User: Which surface of the Pasteurellaceae hemocin immunity protein does this nanobody cover?

Target: MGVIGPHEGKELDLMLRGLKNLALFYTDYNIPDGFIPYLESGFFKVKKIRINISNKNFFYYYIIYKQKHKRKAKKLSLLLEKSKNCFNSNYERKIGKLLGYSKDDIEFYIETCIYNTINLIP

Starting nanobody: QVQLVESGGGMVQPGGSLRLSCAASGFLFVISVMSWVRRAPGKGPEWVSTINFGNGNTNYADSVKGRFTISRDNAKNTLYLQMNSLKPEDTALYYCAALQHGSYPQHWGQGTQVTVSS

Backbone model:
Amino acid sequence: MGVIGPHEGKELDLMLRGLKNLALFYTDYNIPDGFIPYLESGFFKVKKIRINISNKNFFYYYIIYKQKHKRKAKKLSLLLEKSKNCFNSNYERKIGKLLGYSKDDIEFYIETCIYNTINLIP
Amino acid sequence: QVQLVESGGGMVQPGGSLRLSCAASGFLFVISVMSWVRRAPGKGPEWVSTINFGNGNTNYADSVKGRFTISRDNAKNTLYLQMNSLKPEDTALYYCAALQHGSYPQHWGQGTQVTVSS
Repeated sequence: MGVIGPHEGKELDLMLRGLKNLALFYTDYNIPDGFIPYLESGFFKVKKIRINISNKNFFYYYIIYKQKHKRKAKKLSLLLEKSKNCFNSNYERKIGKLLGYSKDDIEFYIETCIYNTINLIP
Repeated sequence: QVQLVESGGGMVQPGGSLRLSCAASGFLFVISVMSWVRRAPGKGPEWVSTINFGNGNTNYADSVKGRFTISRDNAKNTLYLQMNSLKPEDTALYYCAALQHGSYPQHWGQGTQVTVSS
């Protein structure tokens, strides 16, 4: 039914085509190089969010957005902060919608987070 | 780059115990939903257990409930599976899987073999 990682490797193309309003990256999975010209020109914006997990552990989220979606980017950042310490399916649905995932992909992701629905194992 | 490396498998008698480990690197383990999945010879993959990030809620397949315990150590980026009261039907290649929050990528390890035989 749904698919895990349906936008992986496609985020830039989907955003340029207007099919995705926000993209999300993180500290160890930095913004793909293809975004650089669009960030330098100001066509895309980046919101960097520090998430503190403990005294010794933190990471950054990077939200990429067009200026017209600034309010959606702010809403996503608040949801990410709220969800950092506790899995909540309602927050995950809102996050998934903001990132442009389909309802089927969102529900499959949530179902996989509760109990795994097996995709191909190499 | 993402790595998930399983270890702790081996041969054990029925009724025995094993503890599997999965060492993670190259992604944000602390916000990942972690799972164990197994593949027995000649069969498709079977979900075993999942542990969520944050509060650490766990779920188990009925076939292992009460015998297996999933846990995680976020400080060590390590996932564990304590397997007790092992049965021949638990014989399988056990994989560690990670589902990262917010972007939905899935990562898999190479697996560690568990063999339960008399």

Reply: The site spans helices, strands and loops, mixing aromatic, aliphatic and polar side chains. All structures and outcomes here are computed predictions, with nothing measured experimentally. Numbering runs sequentially along each chain, without an antibody scheme.

User: With the starting nanobody as the template, meaning the best design so far, what does P105R in CDR3 do?

Reply: Predicted affinity increases greatly. The starting nanobody cannot be placed reliably, whereas the mutant's Arg105 forms salt bridges with target Glu8 and Glu11 and hydrogen-bonds to Tyr29. Matching this acidic patch probably anchors the loop. This becomes the template.

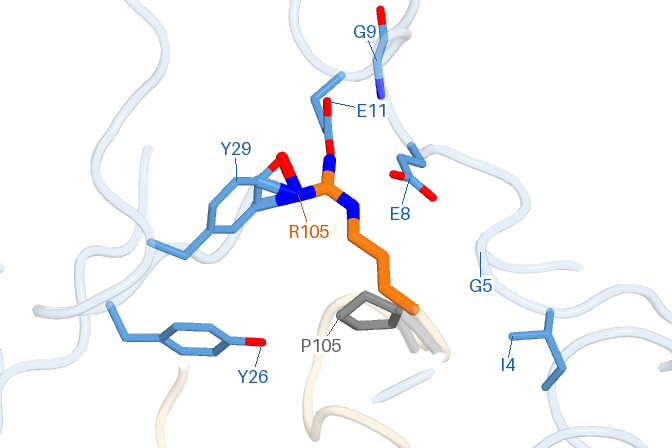
P105R near target Glu8, Glu11 and Tyr29, with the old side chain gray, the new orange and target residues blue. Throughout, dashed lines are the polar contacts of just the one model drawn; only those that persist from model to model count as bonds in the text.

User: And Y104F, next door?

Reply: It is predicted to be deleterious. Phenylalanine keeps the backbone hydrogen bond to target Gly5 but loses Pro6, and neighboring binder residues lose bonds to target Tyr101 and Tyr29. The hydroxyl may help position CDR3.

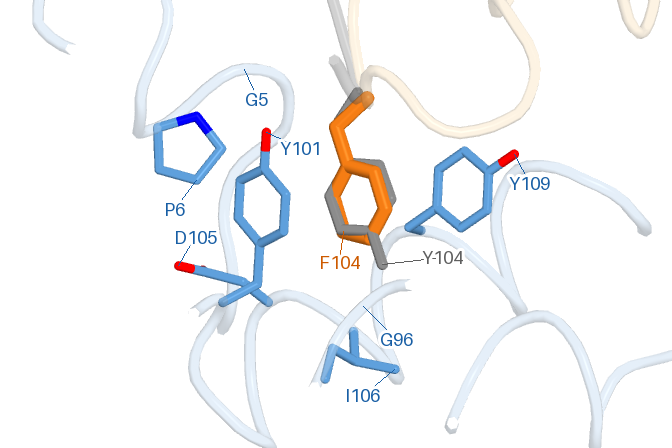
Y104F among target Gly5, Pro6 and Tyr101.

User: What about L28H/T50A, in CDR1 and CDR2?

Reply: Predicted affinity decreases sharply. Binder residue 28 trades target Tyr26 for Ile53, and residue 50 trades Ile114 for Asn116. Polar histidine may suit the aromatic patch less than leucine, though either edit could be responsible.

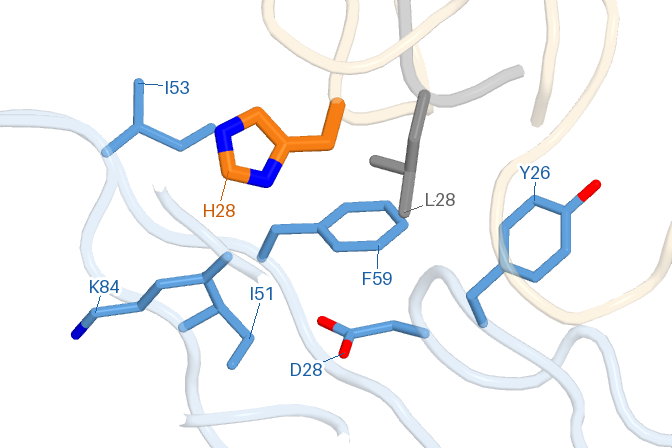
L28H near target Tyr26, Ile53 and Phe59.

User: How does S35Y/Y104D fare?

Reply: This mutant is predicted to be strongly deleterious. Tyr35 in CDR1 adds contact with target Thr112, but Asp104 gives up tyrosine's packing against target Pro6, Tyr101, Ile106 and Tyr109. A carboxylate probably suits that largely nonpolar pocket poorly.

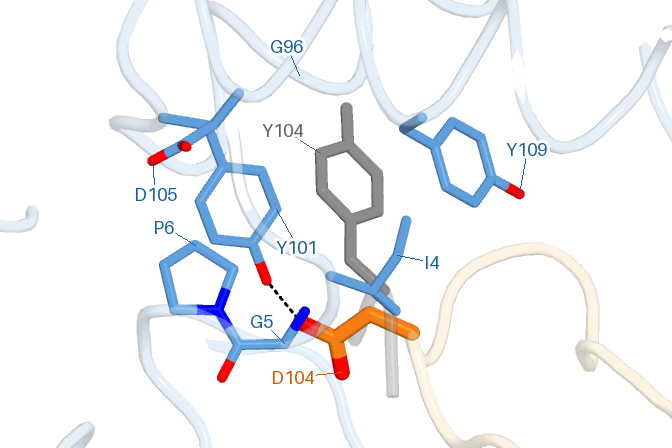
Y104D beside target Pro6, Tyr101 and Tyr109.

User: And I31R/S103N?

Reply: Predicted affinity increases, making this the template. In CDR1, Ile31 rests against target Phe59 and Tyr61, while the longer, charged arginine hydrogen-bonds to Tyr61 and Ser83 and pairs with Glu92. Binder residue 103 exchanges a backbone bond to target Tyr101 for contact with Tyr29. Either edit may supply the gain.

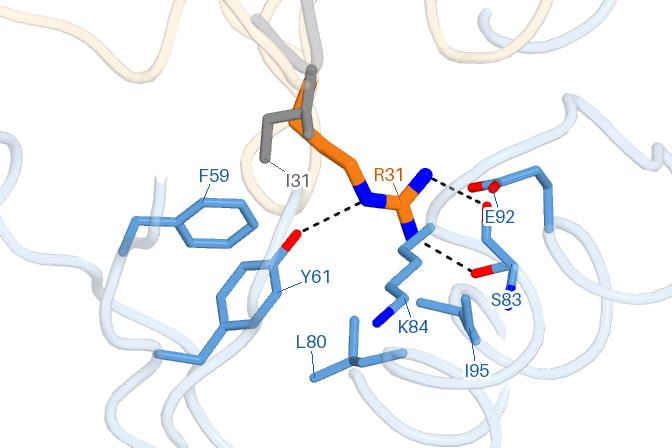
I31R near target Tyr61, Ser83 and Glu92.

User: What does L99M do in CDR3?

Reply: Predicted affinity decreases. Methionine retains target Tyr109 and Thr112 but swaps Cys113 for Ile4. Branched leucine may fit this hydrophobic spot better.

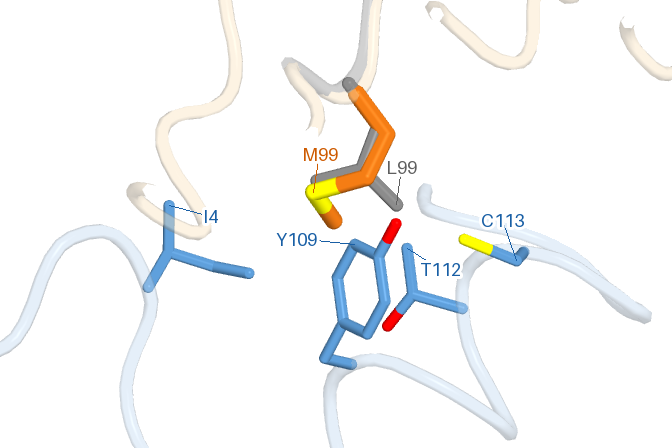
L99M among target Ile4, Tyr109, Thr112 and Cys113.

User: How about T50S/Y104I?

Reply: A large decrease in affinity is predicted. Binder Ser50 gains a backbone bond to target Asn116, and Ile104 keeps tyrosine's partners. However, the nanobody shifts, losing contacts with target Tyr26, Phe59 and Tyr115, which may explain the cost.

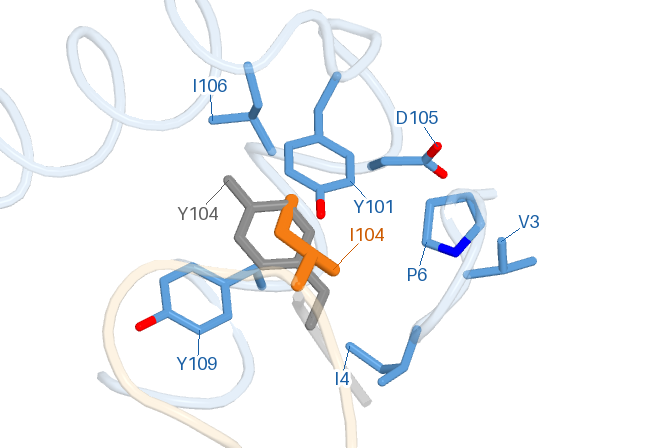
Y104I near target Ile4, Pro6 and Tyr101.

User: And F53Q/G54N, both in CDR2?

Reply: The pair is predicted to be strongly deleterious. Binder Asn54 settles against target Cys86, but Gln53 only grazes target Phe87, and the pose moves. Losing phenylalanine's aromatic contact with that ring is a plausible cause.

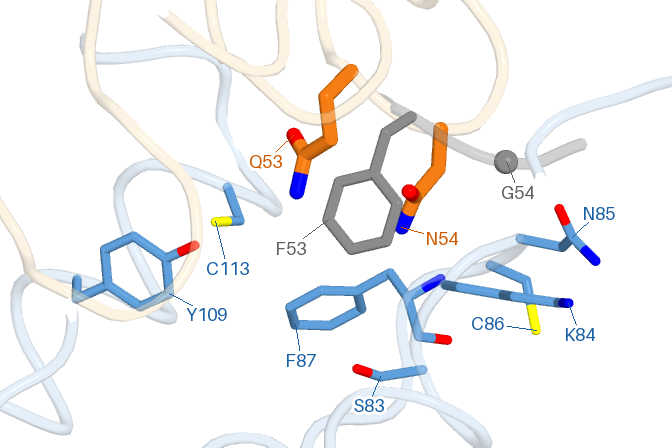
F53Q/G54N beside target Cys86 and Phe87.

User: What happens with R31A/S35A?

Reply: Predicted affinity decreases steeply. Binder Ala31 touches target Tyr26 and Phe59 but cannot reproduce arginine's polar network, while Ala35 loses serine's hydrogen bond to target Asn116. Both losses may matter.

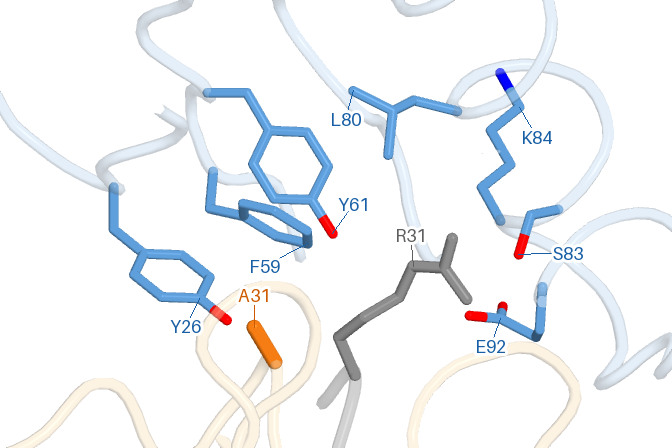
R31A near target Phe59, Tyr61 and Ser83.

User: And L28I/T50Y?

Reply: It is predicted to be highly deleterious. Binder Ile28 retains target Tyr26 and Phe59, and Tyr50 adds a bond to the backbone of target Ile114. Binder Val30 loses Phe59, but the contacts hardly explain so large a drop.

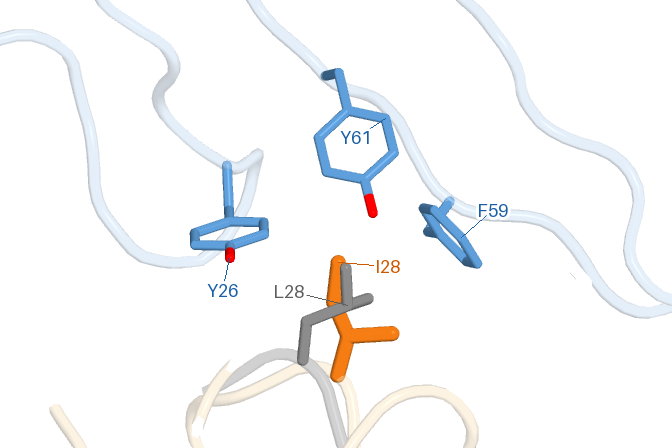
L28I beside target Tyr26 and Phe59.

User: What about G26S/L99G?

Reply: Predicted affinity decreases greatly. CDR1 residue 26 only brushes target Asp28 either way, whereas Gly99 abandons leucine's contacts with target Tyr109, Thr112 and Cys113. That lost hydrophobic packing is the likelier cause.

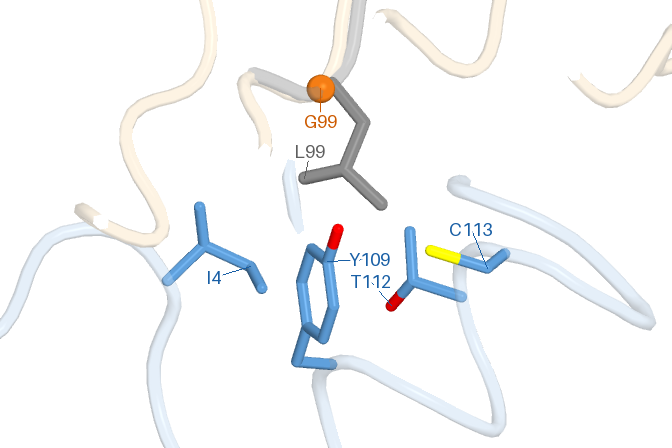
L99G near target Tyr109, Thr112 and Cys113.

User: How does Y104W compare?

Reply: The edit is predicted to be deleterious. Tryptophan reaches target Gly96 and Asp105 but leaves Pro6, and binder Arg31 loses its salt bridge. The larger ring may fit the pocket less well.

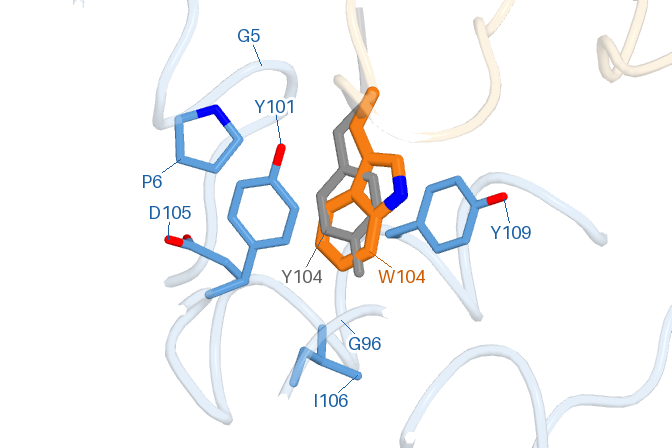
Y104W among target Pro6, Gly96 and Asp105.

User: And V33T/Q100E, in CDR1 and CDR3?

Reply: This is predicted to be beneficial and becomes the template. Both edits preserve shape: binder Thr33 still meets target Cys113, and Glu100 still hydrogen-bonds to target Tyr26, perhaps more favorably as a charged acceptor. Binder Asn103 gains a backbone bond to Tyr26, while Arg31 gains target Phe59 and loses its salt bridge, which therefore seems dispensable. Neither edit can be credited alone.

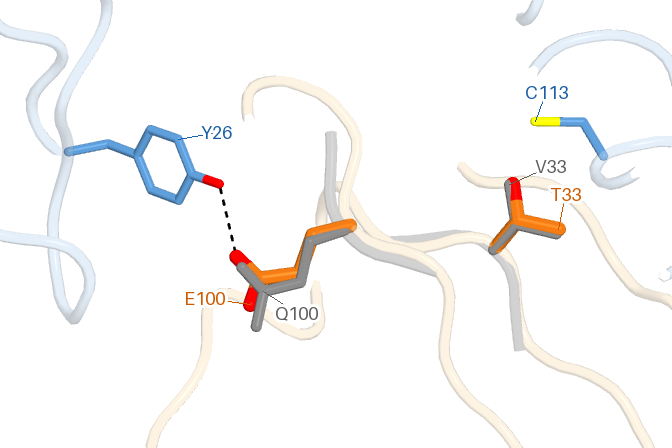
V33T/Q100E with target Cys113 and Tyr26.

User: What does G26R/N55Y do?

Reply: It is predicted to be neutral, so the template stays. Binder Arg26 remains at the fringe near target Asp28. In CDR2, Tyr55 keeps the bond to target Asn85, which joins backbones and needs no particular side chain.

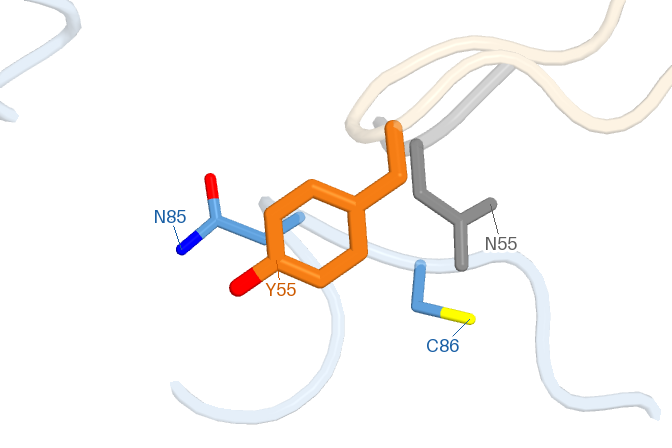
N55Y beside target Asn85 and Cys86.

User: And G54Y/Y104W?

Reply: Predicted affinity decreases markedly. Binder Tyr54 lies along target Asn85 to Phe87, and Trp104 bonds to target Glu92, but contacts with target Cys113, Tyr115 and Asn116 are lost elsewhere. The added bulk may lift the nanobody from that patch.

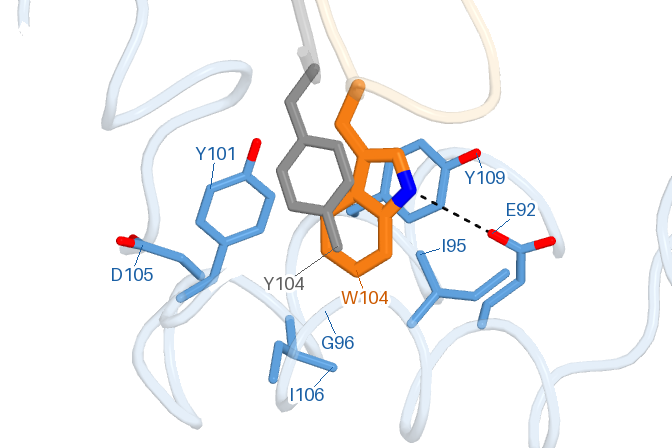
Y104W near target Glu92, Gly96 and Tyr109.

User: How about R31L/E100D?

Reply: The mutant is predicted to be deleterious. Binder Leu31 touches target Phe59 and Tyr61 without arginine's hydrogen bonds, while Asp100 still bonds to target Tyr26. The missing bonds or the shorter acid could be responsible.

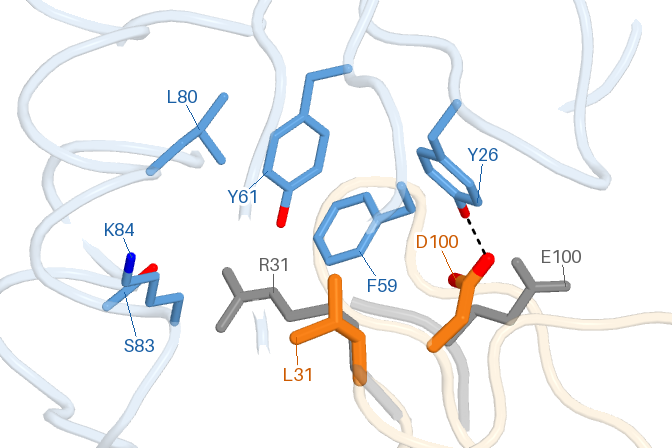
R31L/E100D near target Tyr26, Phe59 and Tyr61.

User: What about N103Y?

Reply: A decrease in affinity is predicted. Tyrosine spreads over target Phe25, Tyr26 and Tyr29 and bonds to the Leu24 backbone, but forfeits asparagine's hydrogen bonds to Tyr26. Extra aromatic contact apparently does not compensate.

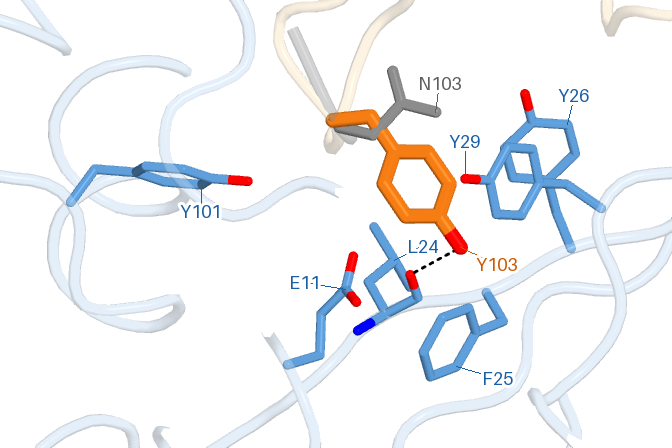
N103Y among target Leu24, Phe25, Tyr26 and Tyr29.

User: And N55S/E100W?

Reply: It is predicted to be strongly deleterious. Binder Ser55 preserves the backbone bond to target Asn85. Trp100 leans on target Tyr26 and Tyr29 without glutamate's hydrogen bond, and binder Asn103 loses its hold on both, suggesting that the indole displaces it.

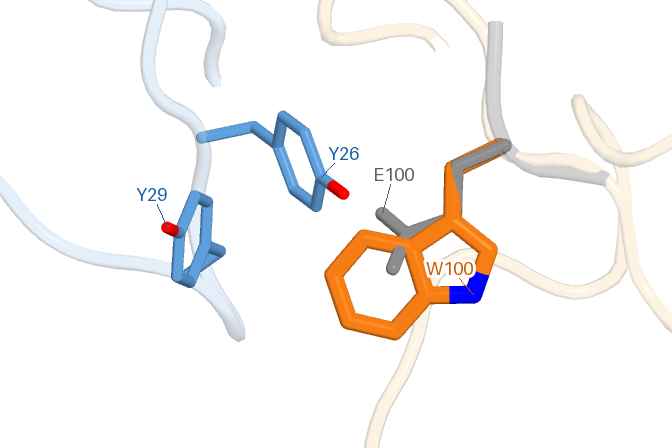
E100W beside target Tyr26 and Tyr29.

User: Which design is best overall?

Reply: The I31R/V33T/Q100E/S103N/P105R mutant, with a confidently modelled interface and far higher predicted affinity than the start.

Final nanobody: QVQLVESGGGMVQPGGSLRLSCAASGFLFVRSTMSWVRRAPGKGPEWVSTINFGNGNTNYADSVKGRFTISRDNAKNTLYLQMNSLKPEDTALYYCAALEHGNYRQHWGQGTQVTVSS

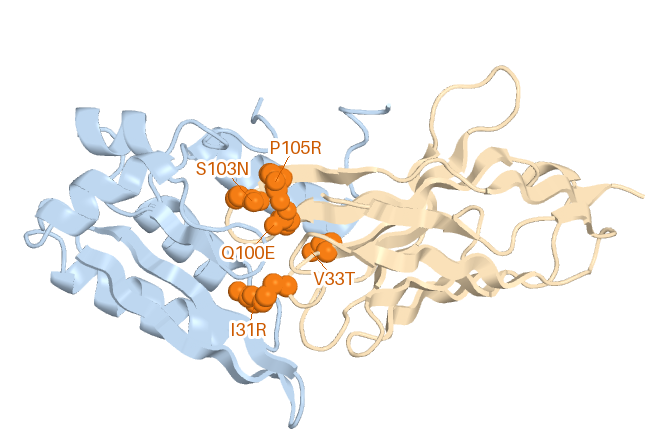
The final complex, with the target pale blue, the binder pale orange and side chains that differ from the start as orange spheres.

User: What does this target want from a binder?

Reply: The predictions favor a CDR3 with positive Arg105 facing target Glu8, the only gain traced to a single edit. They also favor Tyr104 against target Pro6, Tyr101 and Tyr109, hydrophobic Leu99 against target Tyr109 and Thr112, and polar Glu100 and Asn103 hydrogen-bonding to target Tyr26.

Outside CDR3, they favor Arg31 bonding to target Tyr61 and Ser83, Leu28 against target Tyr26 and Phe59, aromatic Phe53 against target Phe87, and small Thr33, Ser35 and Thr50 along target Cys113 to Asn116, although this evidence comes from paired edits. Framework Pro45, Trp47 and Trp108 cover the target's C-terminal stretch, while binder positions 26 and 55 appear tolerant.

The predictions argue against replacing binder Tyr104, stripping away hydrophobic packing, or putting bulky rings in place of the polar residues at binder positions 100 and 103. Added local contact often comes at a cost elsewhere in the interface.